The target is a DUF3168 domain-containing protein from Pseudonocardiaceae.

Target sequence: MRTVSEAAQQIETALKTVDKLRLYQLDDDDIDPPGLVLGPPQLTWDGYGPAPTTATFLVFLVVAVDERALERLWQFVGPVAAALDTVQDAVVQSADPGAYPAGSQNLPCYSLSVEVSL

Starting nanobody, numbered sequentially along the chain: EVQLVESGGGLVQPGGSLRLSCAASGYTGTFDFMGWYRQAPGKGREFVAAIILPDILFYADSVKGRFTISRDNSKNTVYLQMNSLRAEDTAVYYCAARDYSRDEESYWGQGTQVTVSS

This is the structural model for those sequences.
Amino acid sequence: MRTVSEAAQQIETALKTVDKLRLYQLDDDDIDPPGLVLGPPQLTWDGYGPAPTTATFLVFLVVAVDERALERLWQFVGPVAAALDTVQDAVVQSADPGAYPAGSQNLPCYSLSVEVSL
Amino acid sequence: EVQLVESGGGLVQPGGSLRLSCAASGYTGTFDFMGWYRQAPGKGREFVAAIILPDILFYADSVKGRFTISRDNSKNTVYLQMNSLRAEDTAVYYCAARDYSRDEESYWGQGTQVTVSS
């Protein structure tokens, strides 16, 4: 059993191991892509107890806007998913393409959904 | 053999509008990137706008709100609607396209001159 805070820390630790990708805070406006951003989790209760049983995190993999953007996203998504897979009882559910608002600009991204049993 | 041909450049007053077109011929697939770059004399080529699969739009800060990119997939054609033009928009505008899944190199047009002058 682990707390939401402990799960978040484990996710952060795993993400910091990914080569060439810096982990940014959600409120950072000065992202130098490529990079990672960890969002707060959605919490779910699957039973009658007071503590949440599942935390679903969003991890944003962001790259620069240019003609090689999708190539870079595809290059990094595997290593990021592999790092997340090292977290106990964590499952990468999906990676969805999108745009990440970084200050006054949008950056191409994958949003990875990571489900963690608590 | 893939060819990109730009059209629609010209001389225009500050505050005016132009619509650039870029038609791809000799290609039957779908590009994962279609976009516009520009290069002013003595400067490096800079990003202007792009459509990246699955049709997410990206703009440089300097053109956001003034330029609109769009595409017609049935004709492998990308457009750049340029409104509220300024002297600093003066450049040669290049179309670029990429299909990472099929080709390792990007395709570029020859460029079309846009001159914004009183």

All structures and binding outcomes here are computed predictions, untested by experiment.

The first mutant, F33I/Y100K, ranks far worse than the starting nanobody. In the starting complex, F33 of CDR1 rests on target loop residues D66 and E67, and Y100 of CDR3 lies against E71 and W74 of a target helix. The mutant gives up both aromatic rings and cannot be placed reliably on the target, so the starting design remains the incumbent.

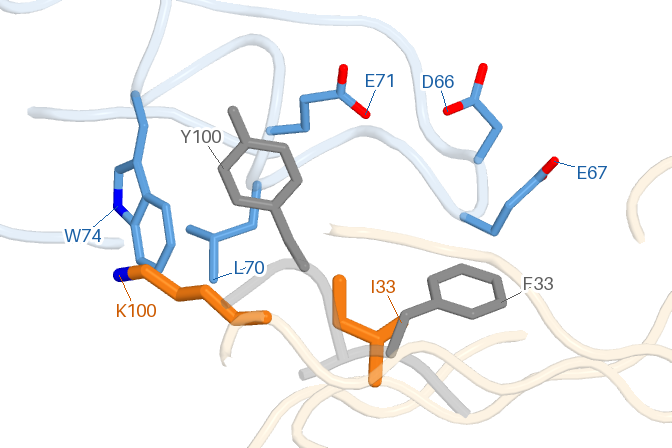
F33I/Y100K overlaid on the earlier pose near target D66, E67, E71 and W74, with old side chains gray, new ones orange and target residues blue. Only one of the repeated predictions is pictured each time, with dashes for its possible hydrogen bonds; the text counts only contacts that most of the models share.

I52V/I56V/R98K is predicted to weaken binding greatly. In CDR2, I52 only grazes target D66, A69 and P108, while I56 sits on target G98. R98 of CDR3 forms a salt bridge with target E71. Although each mutation is conservative, all shorten a side chain, and together they leave no credible complex. Their separate effects are unknown.

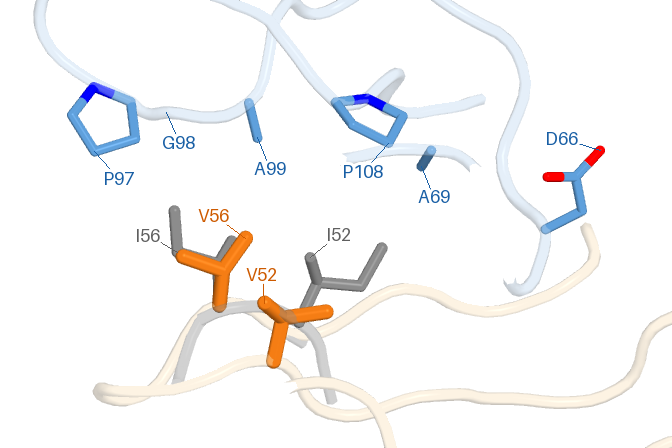
I52V and I56V overlaid on the earlier pose, with target D66, A69, G98 and P108.

Y100L is predicted to strengthen binding and becomes the incumbent. Leucine keeps the tyrosine's contacts with target E71 and W74 and also reaches target L70. The smaller, nonpolar side chain probably fits this partly hydrophobic helix face more easily than the ring does.

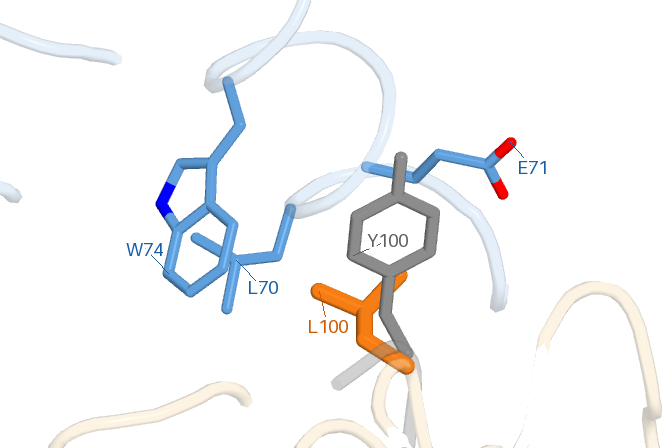
Y100L beside target L70, E71 and W74.

The CDR2 pair I56L/F58Y is predicted to be severely damaging. In the incumbent, I56 covers target strand residues P97 and G98, and F58 nestles among target V65, A99, N106, L107 and P108. The mutant has no dependable binding mode. A hydroxyl may be costly in that largely nonpolar patch, though the altered branching at binder position 56 could equally be responsible.

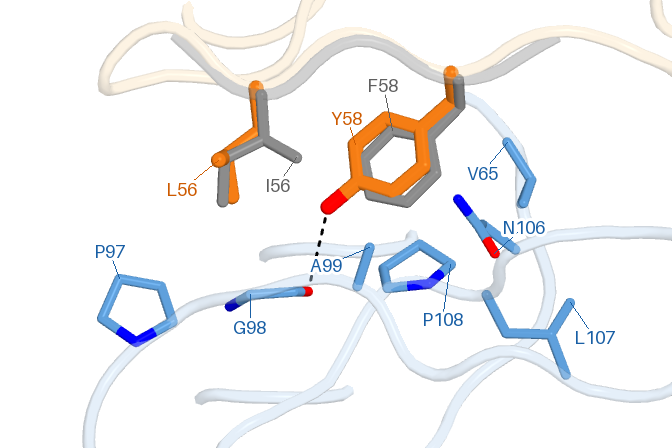
I56L/F58Y with target V65, P97, G98, A99, L107 and P108.

D32Y/F33R/E104Q ranks far worse. Before mutation, D32 of CDR1 touches target L70, F33 lies on target D66 and E67, and E104 of CDR3 just brushes target R68. Arginine might seem a natural partner for the acidic loop, but in this combination the nanobody's placement becomes uncertain.

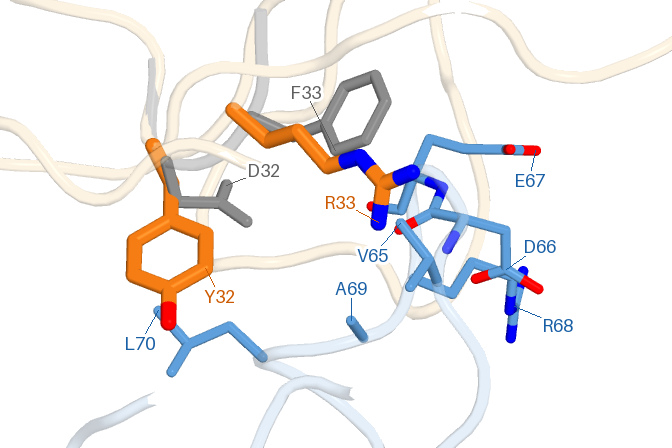
D32Y and F33R overlaid on the earlier pose, near target D66, E67, R68 and L70.

S106T, in CDR3, is predicted to boost binding and is carried forward. Serine scarcely reaches target E67, whereas threonine settles against it, plausibly through its added methyl group. Elsewhere, binder L53 gains a contact with target L70, and framework residue D61 stops packing against target S104.

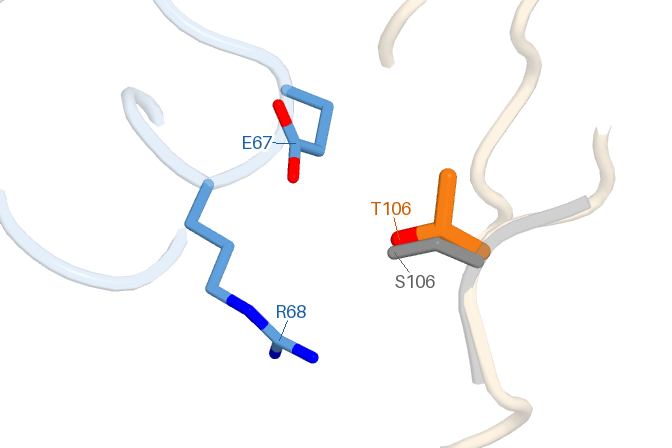
S106T next to target E67 and R68.

F33Y is predicted to diminish binding sharply. The only change is a hydroxyl on the ring that meets target D66 and E67, yet no reliable complex remains. This suggests that the ring tip has little spare room or cannot satisfy a polar group.

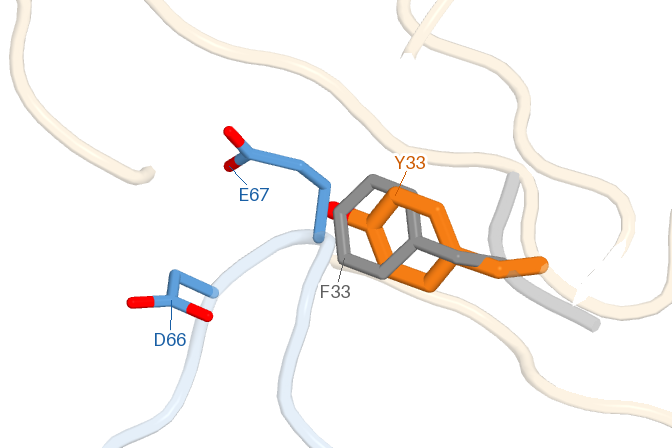
F33Y overlaid on the earlier pose, with target D66 and E67.

T30I/L100S is predicted to be advantageous, and both mutations enter the incumbent. Position 30 in CDR1 has no consistent contact with the target as either residue. S100 touches target L70, E71 and W74, just as leucine does. The contacts therefore do not explain the gain, and neither mutation can be credited alone.

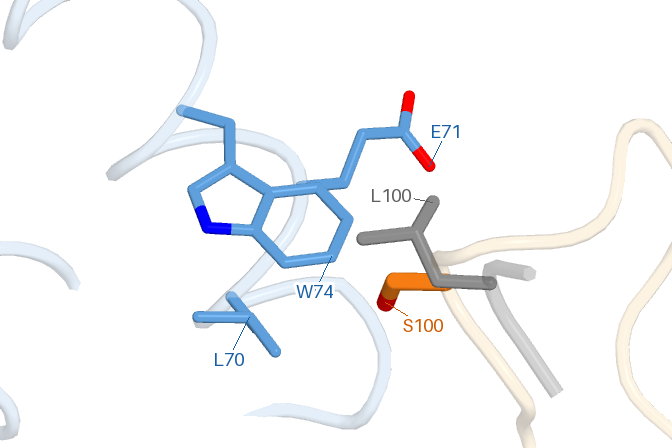
L100S against target L70, E71 and W74.

R98E ranks far worse. The incumbent's R98 lies along target E67 and R68 and pairs with target E71. Glutamate would remove the like-charge proximity to R68, but it also forfeits the salt bridge and brings negative charge near the target's glutamates. That trade probably explains why the mutant finds no convincing placement.

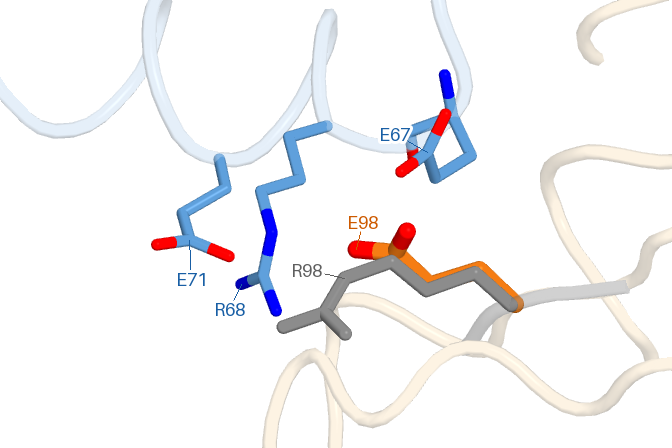
R98E overlaid on the earlier pose, among target E67, R68 and E71.

F33K is predicted to weaken binding greatly. The ring's contacts with target D66 and E67 give way to an unresolved binding mode, despite lysine's complementary charge. This part of the acidic loop appears to reward a flat, nonpolar surface more than a flexible cation.

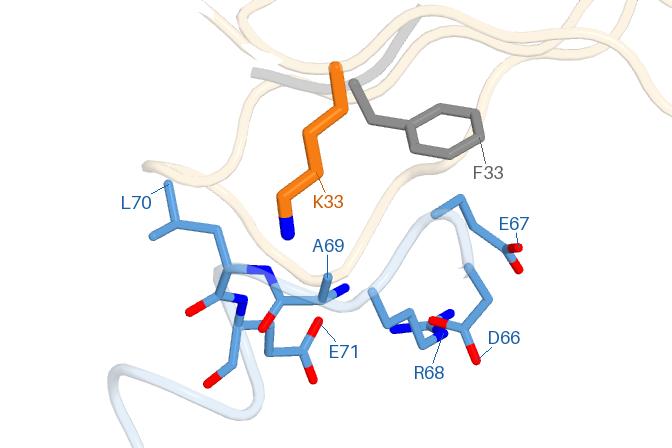
F33K overlaid on the earlier pose, beside target D66 through E71.

L53F/S101N is predicted to be tolerated, ranking about level with the incumbent, and is not kept. L53 of CDR2 touches target L70, L73, P97 and P108, of which phenylalanine retains only L70 and P97. In CDR3, N101 firms up a marginal contact with target W74, while S100 loses target E71. These gains and losses may cancel.

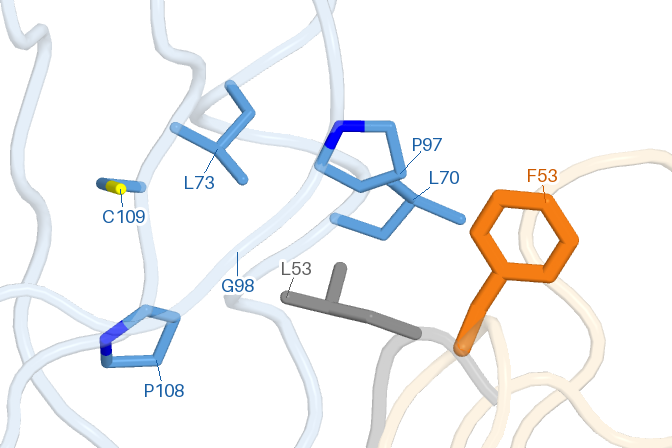
L53F with target L70, L73, P97 and P108.

The reversion S100Y ranks worse. Tyrosine still meets target E71 and W74, and binder S101 gains contact with W74, but binder positions 100 and 53 both lose target L70. Together with Y100L, this suggests that a bulky ring here interferes with close packing around L70.

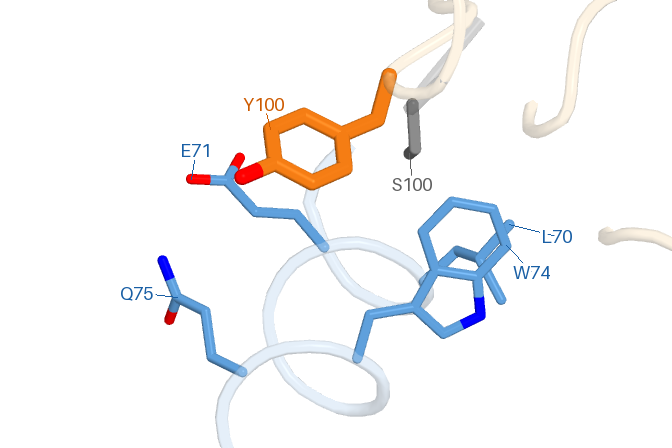
S100Y beside target L70, E71, W74 and Q75.

T106P is predicted to diminish binding. Proline keeps the threonine's contact with target E67 and adds target R68, but binder L53 again parts from target L70. Proline's constrained backbone may shift how the nanobody sits, outweighing the local gain.

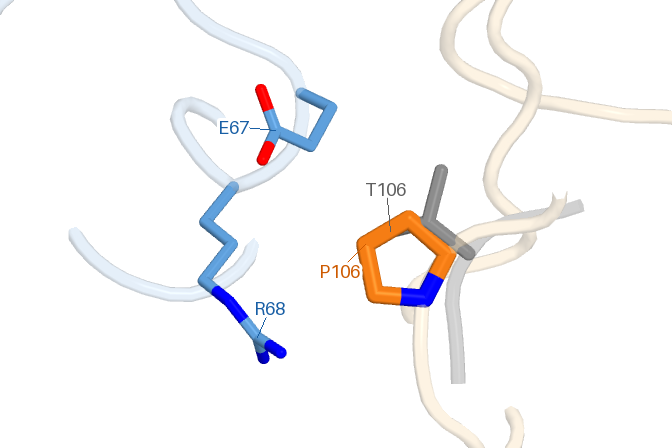
T106P near target E67 and R68.

F33Y/R98M/S100F is predicted to be severely damaging. It alters the ring on target D66 and E67, removes the charge that pairs with target E71, and adds bulk where serine meets target L70, E71 and W74. No trustworthy complex emerges. Since F33Y does this alone, the result says little about the other mutations.

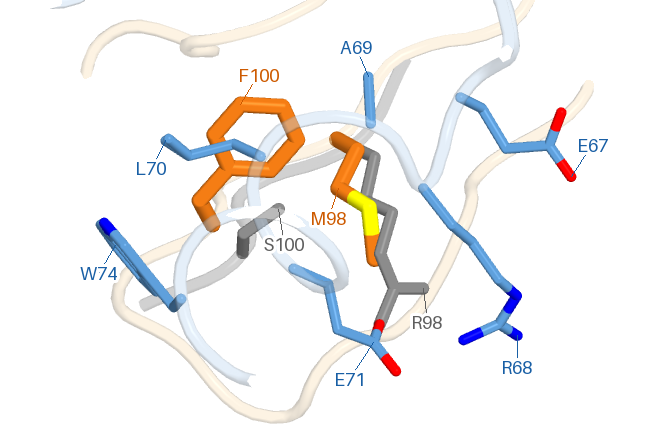
R98M and S100F overlaid on the earlier pose, with target E67, R68, L70, E71 and W74.

F33K/F58L/E105Q ranks far worse. Besides replacing F33 at the acidic loop, it removes the ring from the patch around target V65 and P108 and neutralizes E105 of CDR3, which forms a salt bridge with target R68 in the incumbent. The mutant cannot be positioned with confidence, an effect for which F33K could suffice.

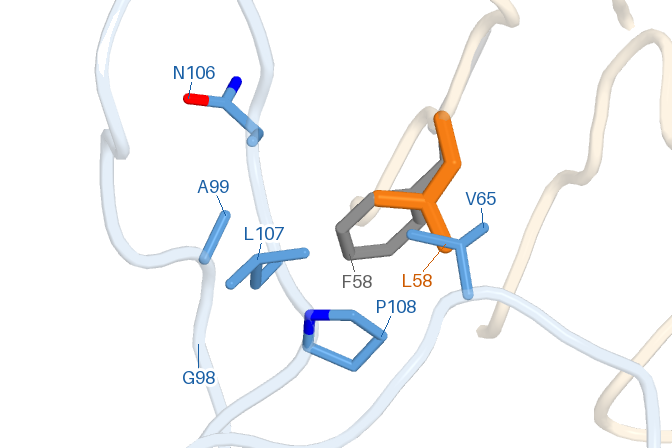
F58L overlaid on the earlier pose, among target V65, A99, N106, L107 and P108.

L53F/P54G/E105D is predicted to strengthen binding and becomes the incumbent. This time F53 keeps all of leucine's contacts, with target L70, L73, P97 and P108, and adds target G98. Binder position 54 has no stable contact before or after, and the shorter D105 only skims target R68, giving up the salt bridge. Glycine may free CDR2 to seat the ring more fully than in L53F/S101N, but no mutant isolates that effect.

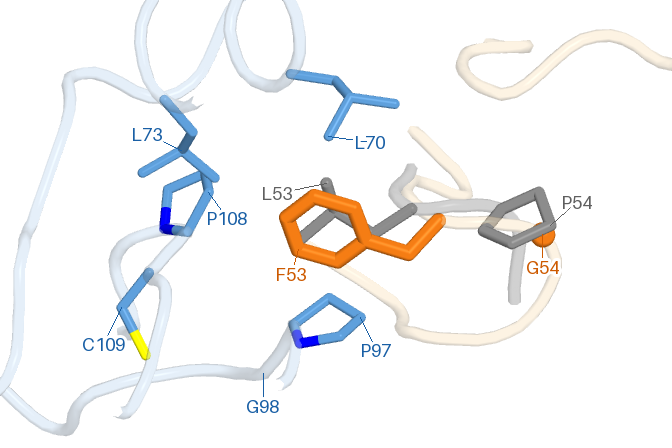
L53F and P54G with target L70, L73, P97, G98 and P108.

F53V/S100I is predicted to weaken binding greatly. Valine holds on to target L70 and P97 but loses L73, G98 and P108. Isoleucine adds target E71 to the serine's contacts with L70 and W74, and binder I56 picks up target P97. Lost packing at position 53 is a plausible cause, though the branched residue at position 100 may contribute.

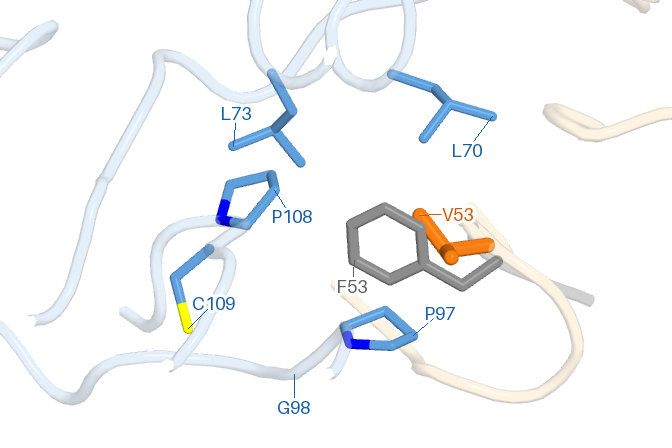
F53V facing target L70, L73, P97, G98 and P108.

F33Y/S100F ranks far worse. In the incumbent, F33 meets target D66 and E67 and S100 meets target L70 and W74, whereas the mutant has no well-defined position. The result agrees with F33Y alone, so the cost of S100F remains unknown.

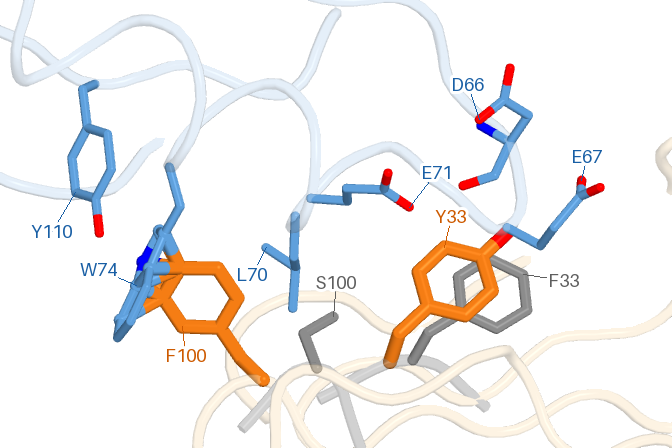
F33Y/S100F near target D66, E67, L70, E71 and W74.

The best design overall carries T30I/L53F/P54G/Y100S/E105D/S106T. It ranks far better than the starting nanobody, and its interface is predicted with confidence.

Final sequence: EVQLVESGGGLVQPGGSLRLSCAASGYTGIFDFMGWYRQAPGKGREFVAAIIFGDILFYADSVKGRFTISRDNSKNTVYLQMNSLRAEDTAVYYCAARDSSRDEDTYWGQGTQVTVSS

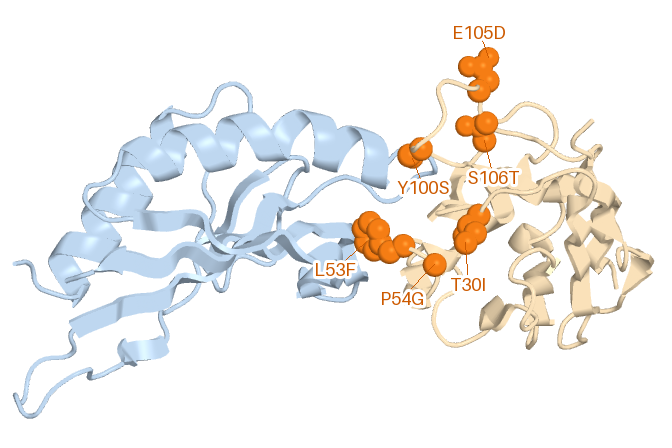
The whole final complex, with the target pale blue, the binder pale orange and side chains that differ from the start as orange spheres.

Against this target, the predictions favor a binder built around nonpolar rings. Binder F33 covers target loop residues D66 and E67, and F58 occupies the patch formed by target V65, A99 and N106 to P108. F53, favored when introduced with G54 and D105, spans from target helix residues L70 and L73 to strand residues P97, G98 and P108. Supporting contacts run from binder D32 to target L70, I56 to target G98, and framework F47 to target V65.

On the polar side, the predictions favor arginine at binder position 98, paired with target E71, and threonine at 106, against target E67. The framework adds hydrogen bonds from Y37 to target E67 and from K64 to the backbone of target S104, although no mutant tests either. Binder position 100 does best with a side chain smaller than tyrosine, such as serine or leucine, that meets both target L70 and W74.

The single mutations argue against tyrosine or lysine at binder position 33, glutamate at 98, tyrosine at 100 and proline at 106. Valine at 53 and replacements at 56 and 58 appear only in poorly ranked combinations, so the case against them is less direct. Overall, the predictions favor preserving F33 and R98 while packing closely around target L70.